A minibinder against a SnoaL-like domain protein

Let's begin with a leucine. It sits on the first helix of our target, a SnoaL-like domain protein, and it is a conspicuously greasy side chain in a stretch otherwise crowded with charges. Our binder, 84 residues long, lies against that helix.

Here is the target: MGNLEIRTALDRHWEFTGIDIDKSHEIYRDDVIVEFPQSGERISGKKNLYELRKHYPAKLGFKVLRTRGEGTLWVTEYIITYDGRPVNVACIMEFIDEKIAHETLYFGDPFEPPEWRSKWVEKPN

And here is the starting design: SREAWERFLELARQVREKAKAAEDEKGYGKRAAALLEEVIEEAEKNPDNEDYEEWADVLERVLKSDDPEEARIVALSILRELEE

The predicted pose of the binder on its target:
């Protein structure tokens, strides 16, 4: 059992995220912990996670940028939209037996590039 | 190894042909076959990848199944690994 099987589970998860809530939640353990360090909140259990996402009070969109990992530790970078408003997300996932045991989410609001460093950066297409 | 790479390519071709023949309403078979064309092209450029033995084992399981949706997802995941 190797990385491909976990990547396949993640690719399936992201394909159905925002589309089929049952299929997108198959990857989670029943006892999953999901943490939001920025608010100091945690969700205990797949049932609570499912219900929170089912009742989310905004129209969510998802655009996965890339998924990388090895062994039990995987990171997905994506854009989430709240009624069209984009936020960058780093999603850290830790697996036990090919299911997510722990997920940590960091959210970053976009900001205008500051002028002072413009000579050292570029804006990719 | 060269042996693992050659086995992987052969299994990828076999899964591609089985997927082309699949008759599913959502077209997963044809989509899987298209992805496997890209997988084969990339793998032919990269014979030294360490993962071909693992990927060949996965493709062998997919070949024995009659699940075009799984074939599509596995093909997509392999392609993403190759493009990284």

Every structure we discuss, and every shift in binding, comes from computation rather than experiment.

The leucine is target L4, and the binder surrounds it with W55 and V58 from helix 3 and I78 from helix 4. Binder E54 caps the start of the target helix, while I73 and S77 lie against its middle, around target T8. Then come the salt bridges: binder R61, E69, R72 and R80 pair with target E5, R12, E15 and D11 respectively, and binder E81 and E84 both reach target R7. Substitutions are always in the binder, and we compare each variant with the current lead, the best design so far.

1. We start with R72I and E81D, both on helix 4. R72 forms a salt bridge with target E15, and E81 both packs and pairs with target R7. This variant's predicted engagement with the target fades sharply. No reliable pose emerges, so we have no new contacts to read. Isoleucine cannot pair with an acid, and aspartate has less reach than glutamate, so the binder may be losing its hold at both ends of the helix. We keep the starting design.

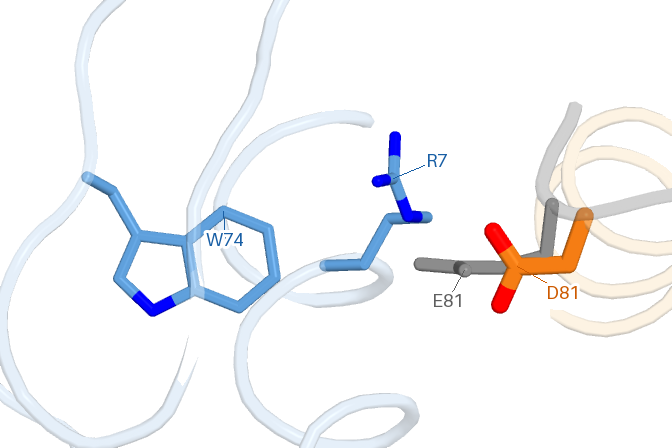
The E81D substitution beside target R7 and W74, with the old side chain in gray, the new one in orange and target residues in blue. Throughout, dashed lines are the polar contacts of just the one model drawn; the description keeps to bonds found in a majority of the models.

2. Next is E70K, a charge reversal on helix 4, where the glutamate only grazes target T8. Computationally, the binder carrying E70K binds far more favorably than the current lead. Yet K70 makes no lasting contact with the target. Elsewhere, binder I73 gains packing on target D11 and binder R80 moves near the like-charged target R7, while binder E69 loses its bridge to R12 and binder S77 its packing on R7. These shifts don't explain so large a gain. One possibility is that lysine is electrostatically more comfortable near the target's acids. E70K is carried forward.

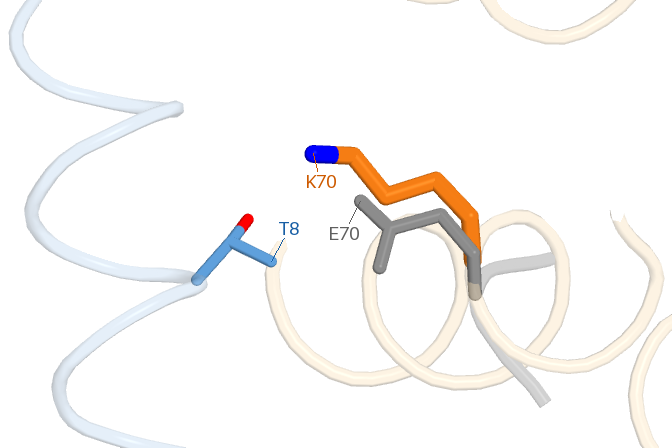
The E70K substitution, shown with target T8.

3. Now take E54S, on helix 3. The glutamate packs against target G2 and hydrogen-bonds to the backbone of target N3 and L4. Applied to the current lead, E54S is predicted to disfavor binding. The serine has no stable contact with the target. The first turn of a helix exposes backbone NH groups and a partial positive charge, which suit a carboxylate well. Serine is uncharged and probably too short to take over that job, so E54 stays.

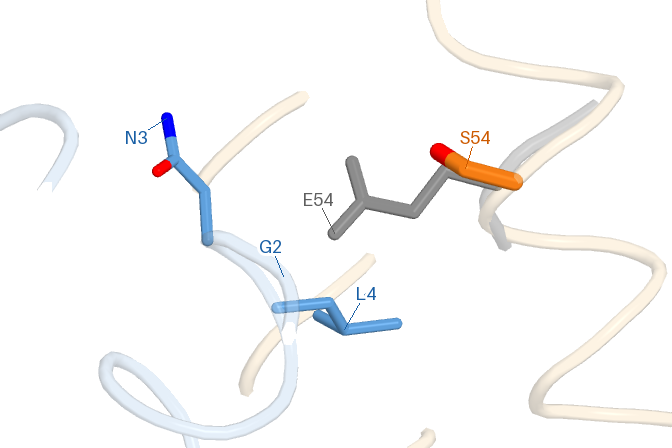
The E54S substitution next to target G2, N3 and L4.

4. Here we combine R72Y and S77A on helix 4. R72 pairs with target E15, while S77 packs on target T8 and hydrogen-bonds to T8 and D11. The variant's engagement with the target likely drops a long way. Y72 hardly reaches E15. A77 packs on R7 and T8 and has a backbone hydrogen bond to D11, but no hydroxyl to offer. Binder E69 picks up target R12 and F16, and binder I73 picks up E15, while at the other end E54 loses its capping hydrogen bonds. New packing seems a poor exchange for these polar contacts, though we cannot divide the blame between the substitutions. Neither is kept.

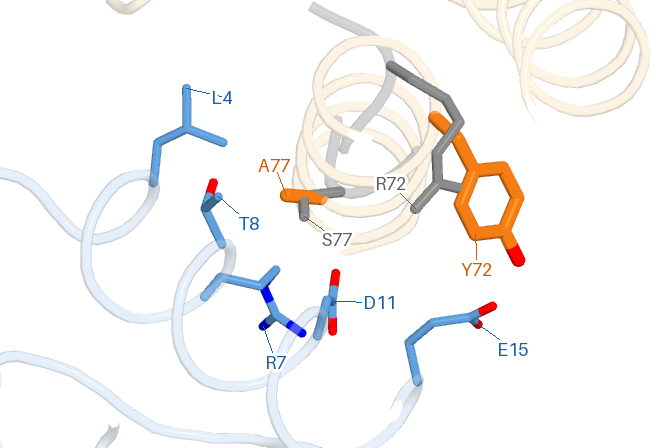
The S77A and R72Y substitutions with target L4, R7, T8, D11 and E15.

5. Staying on helix 4, we try I78E with R80K. I78 packs on target L4. R80 packs on target R7 and D11 and forms a salt bridge with D11. In the calculation, this binder compares very unfavorably with the current lead. It settles into no trustworthy pose. Lysine preserves the charge at position 80, whereas glutamate brings a charge into the greasy patch around L4. That makes I78E the likelier culprit on chemical grounds, although it is not tested alone. The current lead stands.

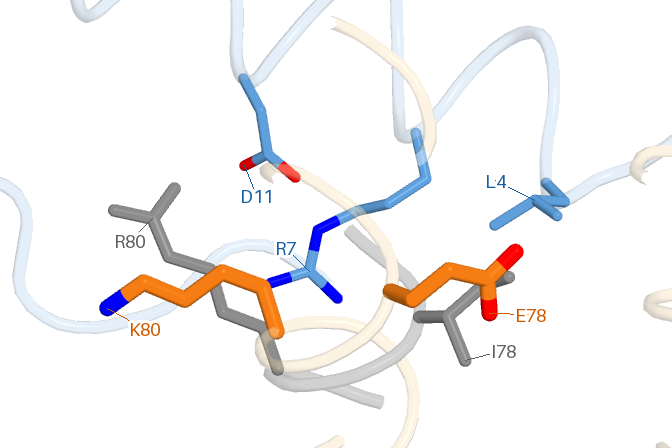
The R80K and I78E substitutions, superimposed on the earlier design's pose, with target L4, R7 and D11.

6. Consider V58I together with E81D. V58, on helix 3, packs on target L4, and E81 pairs with target R7. Applied to the current lead, the pair strongly disfavors predicted binding. I58 still packs on L4, but D81 only brushes R7, and binder R80 no longer sits close to that arginine. Both variants with aspartate at 81 fare badly, which suggests it is too short for this spot. Each carries another substitution, though, and the extra bulk of I58 could also matter here. We set both aside.

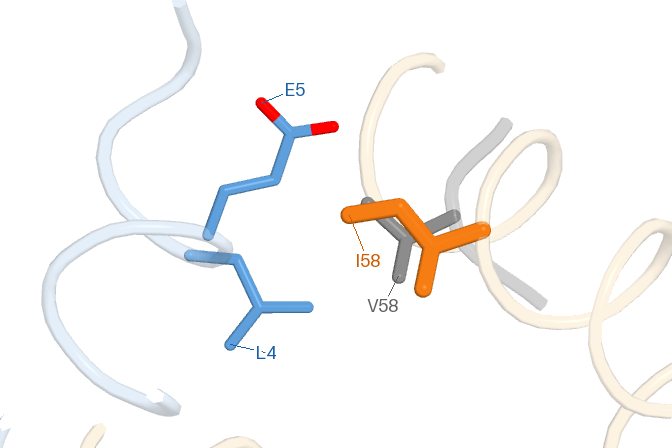
The V58I substitution beside target L4 and E5.

7. Our next variant carries A56G and E81M. A56, on helix 3, has no regular contact with the target, and E81 makes its salt bridge to target R7. The variant's engagement with the target likely intensifies. G56 remains out of contact, while M81 packs on target N3, L4 and R7. A long, flexible, nonpolar side chain can lie along the arginine's hydrocarbon stem and help cover the leucine, and that may be worth more than an exposed ion pair. The contacts point to methionine, but we cannot separate its effect from the glycine's. Both substitutions join E70K in the current lead.

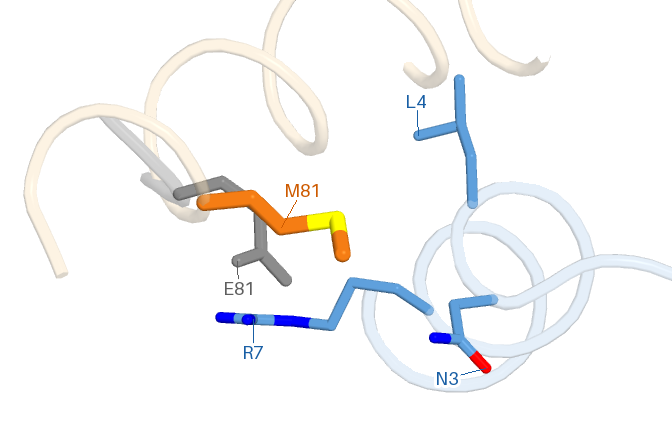
The E81M substitution with target N3, L4 and R7.

8. We turn to W55Y on helix 3, where tryptophan packs on target L4. Computationally, the binder carrying W55Y binds comparably to the current lead. Y55 packs on L4 as well. The leucine seems content with either aromatic ring as a neighbor. With nothing gained, we keep W55.

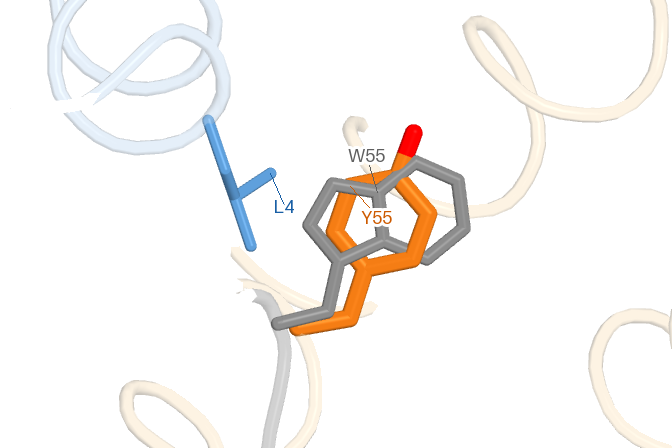
The W55Y substitution beside target L4.

9. Now we pair E54K with M81I. E54 touches target G2 and caps the backbone of N3 and L4, and M81 rests on target N3, L4 and R7. Together, these substitutions are expected to disfavor binding. K54 has no persistent target contact, and I81 packs only on R7. Lysine cannot accept hydrogen bonds from the exposed backbone, and the shorter, branched isoleucine seems unable to match methionine's reach. Either loss could account for the result, and neither substitution goes forward.

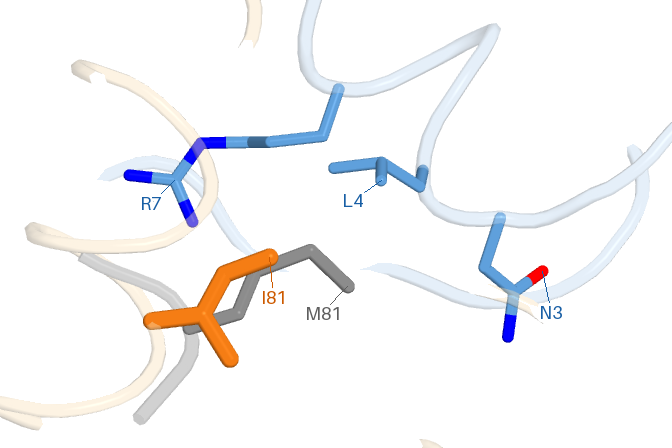
The M81I substitution with target N3, L4 and R7.

10. Then comes M81H on its own, again replacing the methionine that lies across target N3, L4 and R7. The M81H variant's modelled engagement with the target falls steeply. Histidine holds on to none of those contacts. Its rigid, polar ring presumably cannot follow the surface as methionine does. Because this is a single substitution, we have direct evidence that position 81 matters to the prediction. M81 stays.

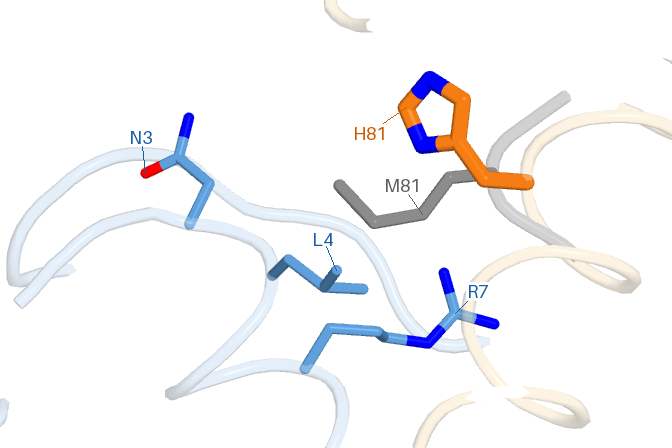
The M81H substitution with target N3, L4 and R7.

11. At the binder's C-terminal tip, we try E84Q. This loop glutamate forms a salt bridge with target R7. The computed binding is on a par with that of the current lead. Q84 hydrogen-bonds to R7 and to the backbone of target T67, on a nearby strand. Neutral hydrogen bonds apparently can stand in for the ion pair at this edge of the interface. We retain E84.

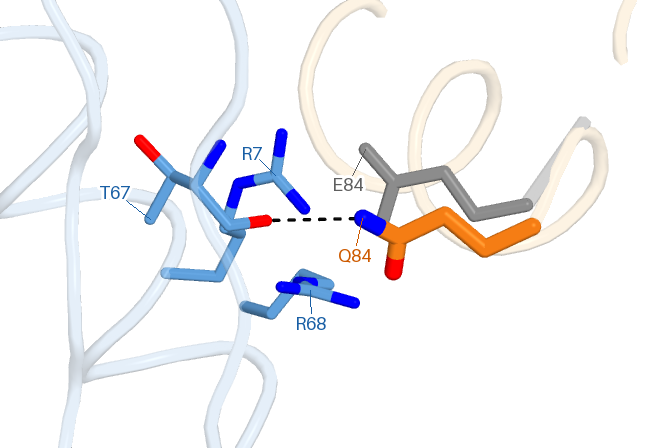
The E84Q substitution near target R7, T67 and R68.

12. Back within helix 4 is V74P. The valine makes only glancing contact with target L4 and T8. Applied to the current lead, V74P is predicted to disfavor binding heavily. P74 does pack on T8, but binder S77 loses its own packing there. Proline lacks the backbone NH that a helix needs, so it probably distorts the helix carrying much of our interface. V74 remains.

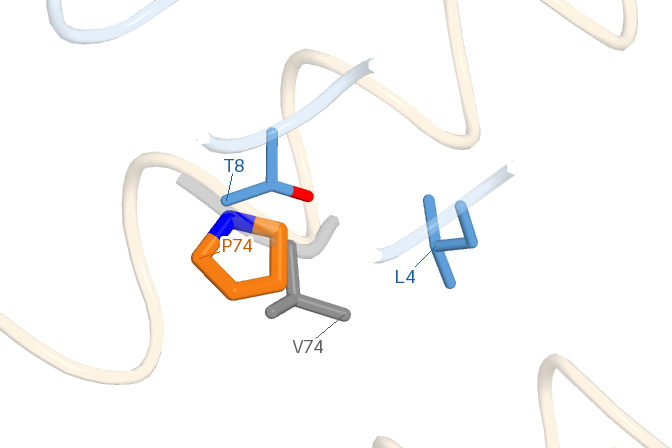
The V74P substitution beside target L4 and T8.

13. We next combine V58A and E69R. V58 packs on target L4, and E69, on helix 4, is only just in touch with target F16. This variant's engagement with the target likely weakens. A58 scarcely meets L4, and R69 finds no consistent partner. Thinner packing around the leucine is a plausible cause, but an arginine near target R12 could also be unwelcome. The current lead is unchanged.

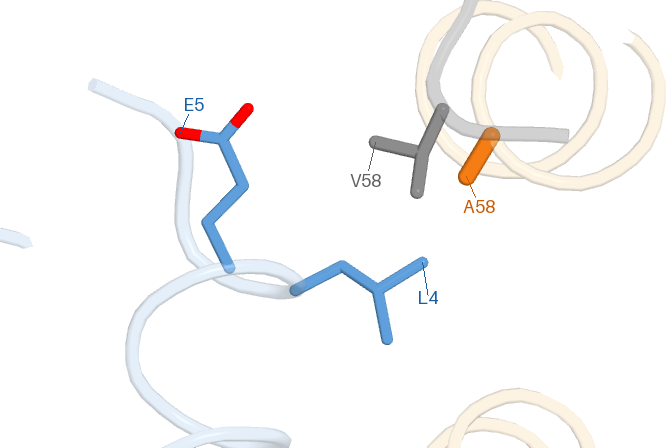
The V58A substitution beside target L4 and E5.

14. Now look at I73L on helix 4. The isoleucine packs on target T8, D11 and R12. By computation, the binder carrying I73L does about as well as the current lead. L73 packs only on R12, so the footprint shrinks at no evident cost. A nonpolar side chain of this size may be enough, whichever way it branches. We stay with I73.

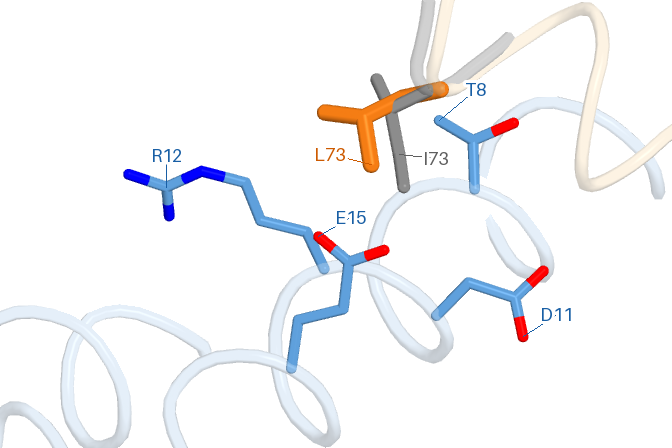
The I73L substitution with target T8, D11, R12 and E15.

15. Further along helix 4 is R80P. The arginine packs against target D11, forms a salt bridge with it and sits close to target R7. Applied to the current lead, R80P greatly disfavors modelled binding. P80 merely skims R7, the D11 bridge is gone, and binder E84 loses its bridge to R7. The missing charge and a disturbed helix end probably both contribute, so this does not tell us the value of the salt bridge alone. R80 is kept.

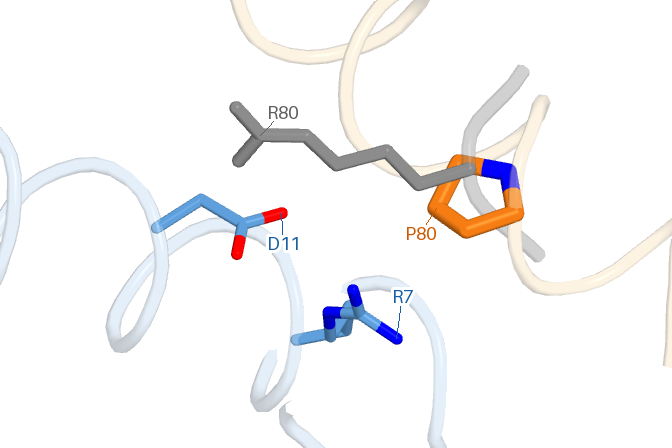
The R80P substitution near target R7 and D11.

16. We come to I78L, on helix 4, where isoleucine packs on target L4. The I78L variant's engagement with the target likely remains steady. L78 keeps that packing. Set beside the earlier variant containing I78E, this suggests that nonpolar character counts for more here than exact shape. I78 stays.

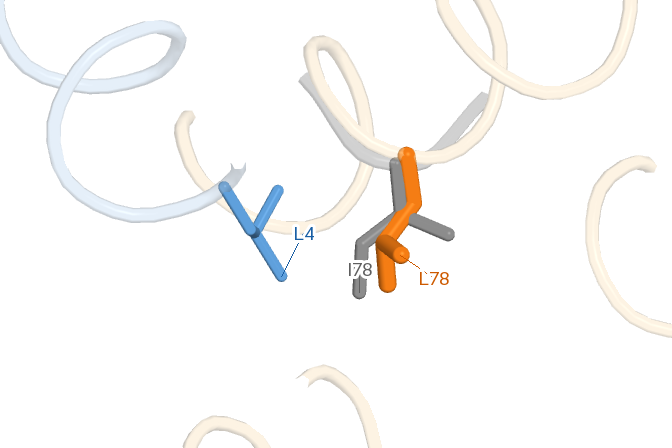
The I78L substitution beside target L4.

So the best design is the one from variant 7, carrying A56G, E70K and E81M. It has a confidently modelled interface, and its predicted binding is far better than that of the starting design.

Here is its sequence: SREAWERFLELARQVREKAKAAEDEKGYGKRAAALLEEVIEEAEKNPDNEDYEEWGDVLERVLKSDDPEKARIVALSILRMLEE

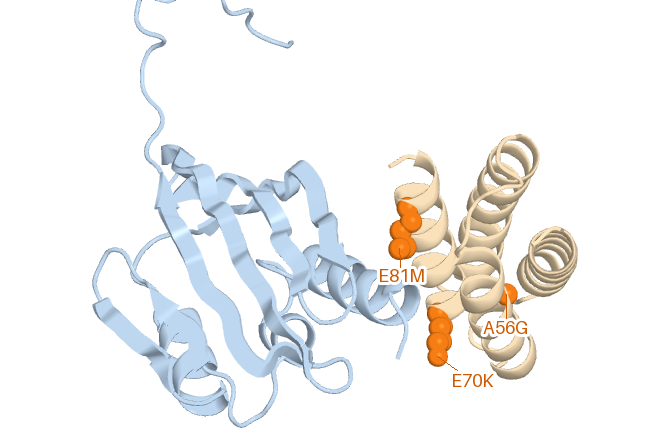
The whole final complex, with the target in pale blue, the binder in pale orange and side chains that differ from the start as orange spheres.

What, then, does this target want? The predictions favor a nonpolar cradle for target L4: an aromatic ring at binder position 55, valine at 58, isoleucine or leucine at 78, and a long, flexible methionine at 81 that also covers target N3 and R7. They favor glutamate at binder position 54 to cap the target helix, and lysine over glutamate at 70, for reasons the contacts leave open.

Along the target helix, the favored design keeps binder R72 facing E15, R80 facing D11, and S77 bonded to T8 and D11, although these residues are only ever replaced in pairs or by proline. The bridge from binder R61 to target E5 persists but is untested. There is some freedom at binder position 73, which takes either isoleucine or leucine, and at 84, which takes glutamate or glutamine.

The predictions argue against proline within helix 4, serine at 54 and histidine at 81. Less certainly, because the evidence comes from paired substitutions, they also argue against lysine at 54, a charge at 78, and shorter side chains at 58 or 81.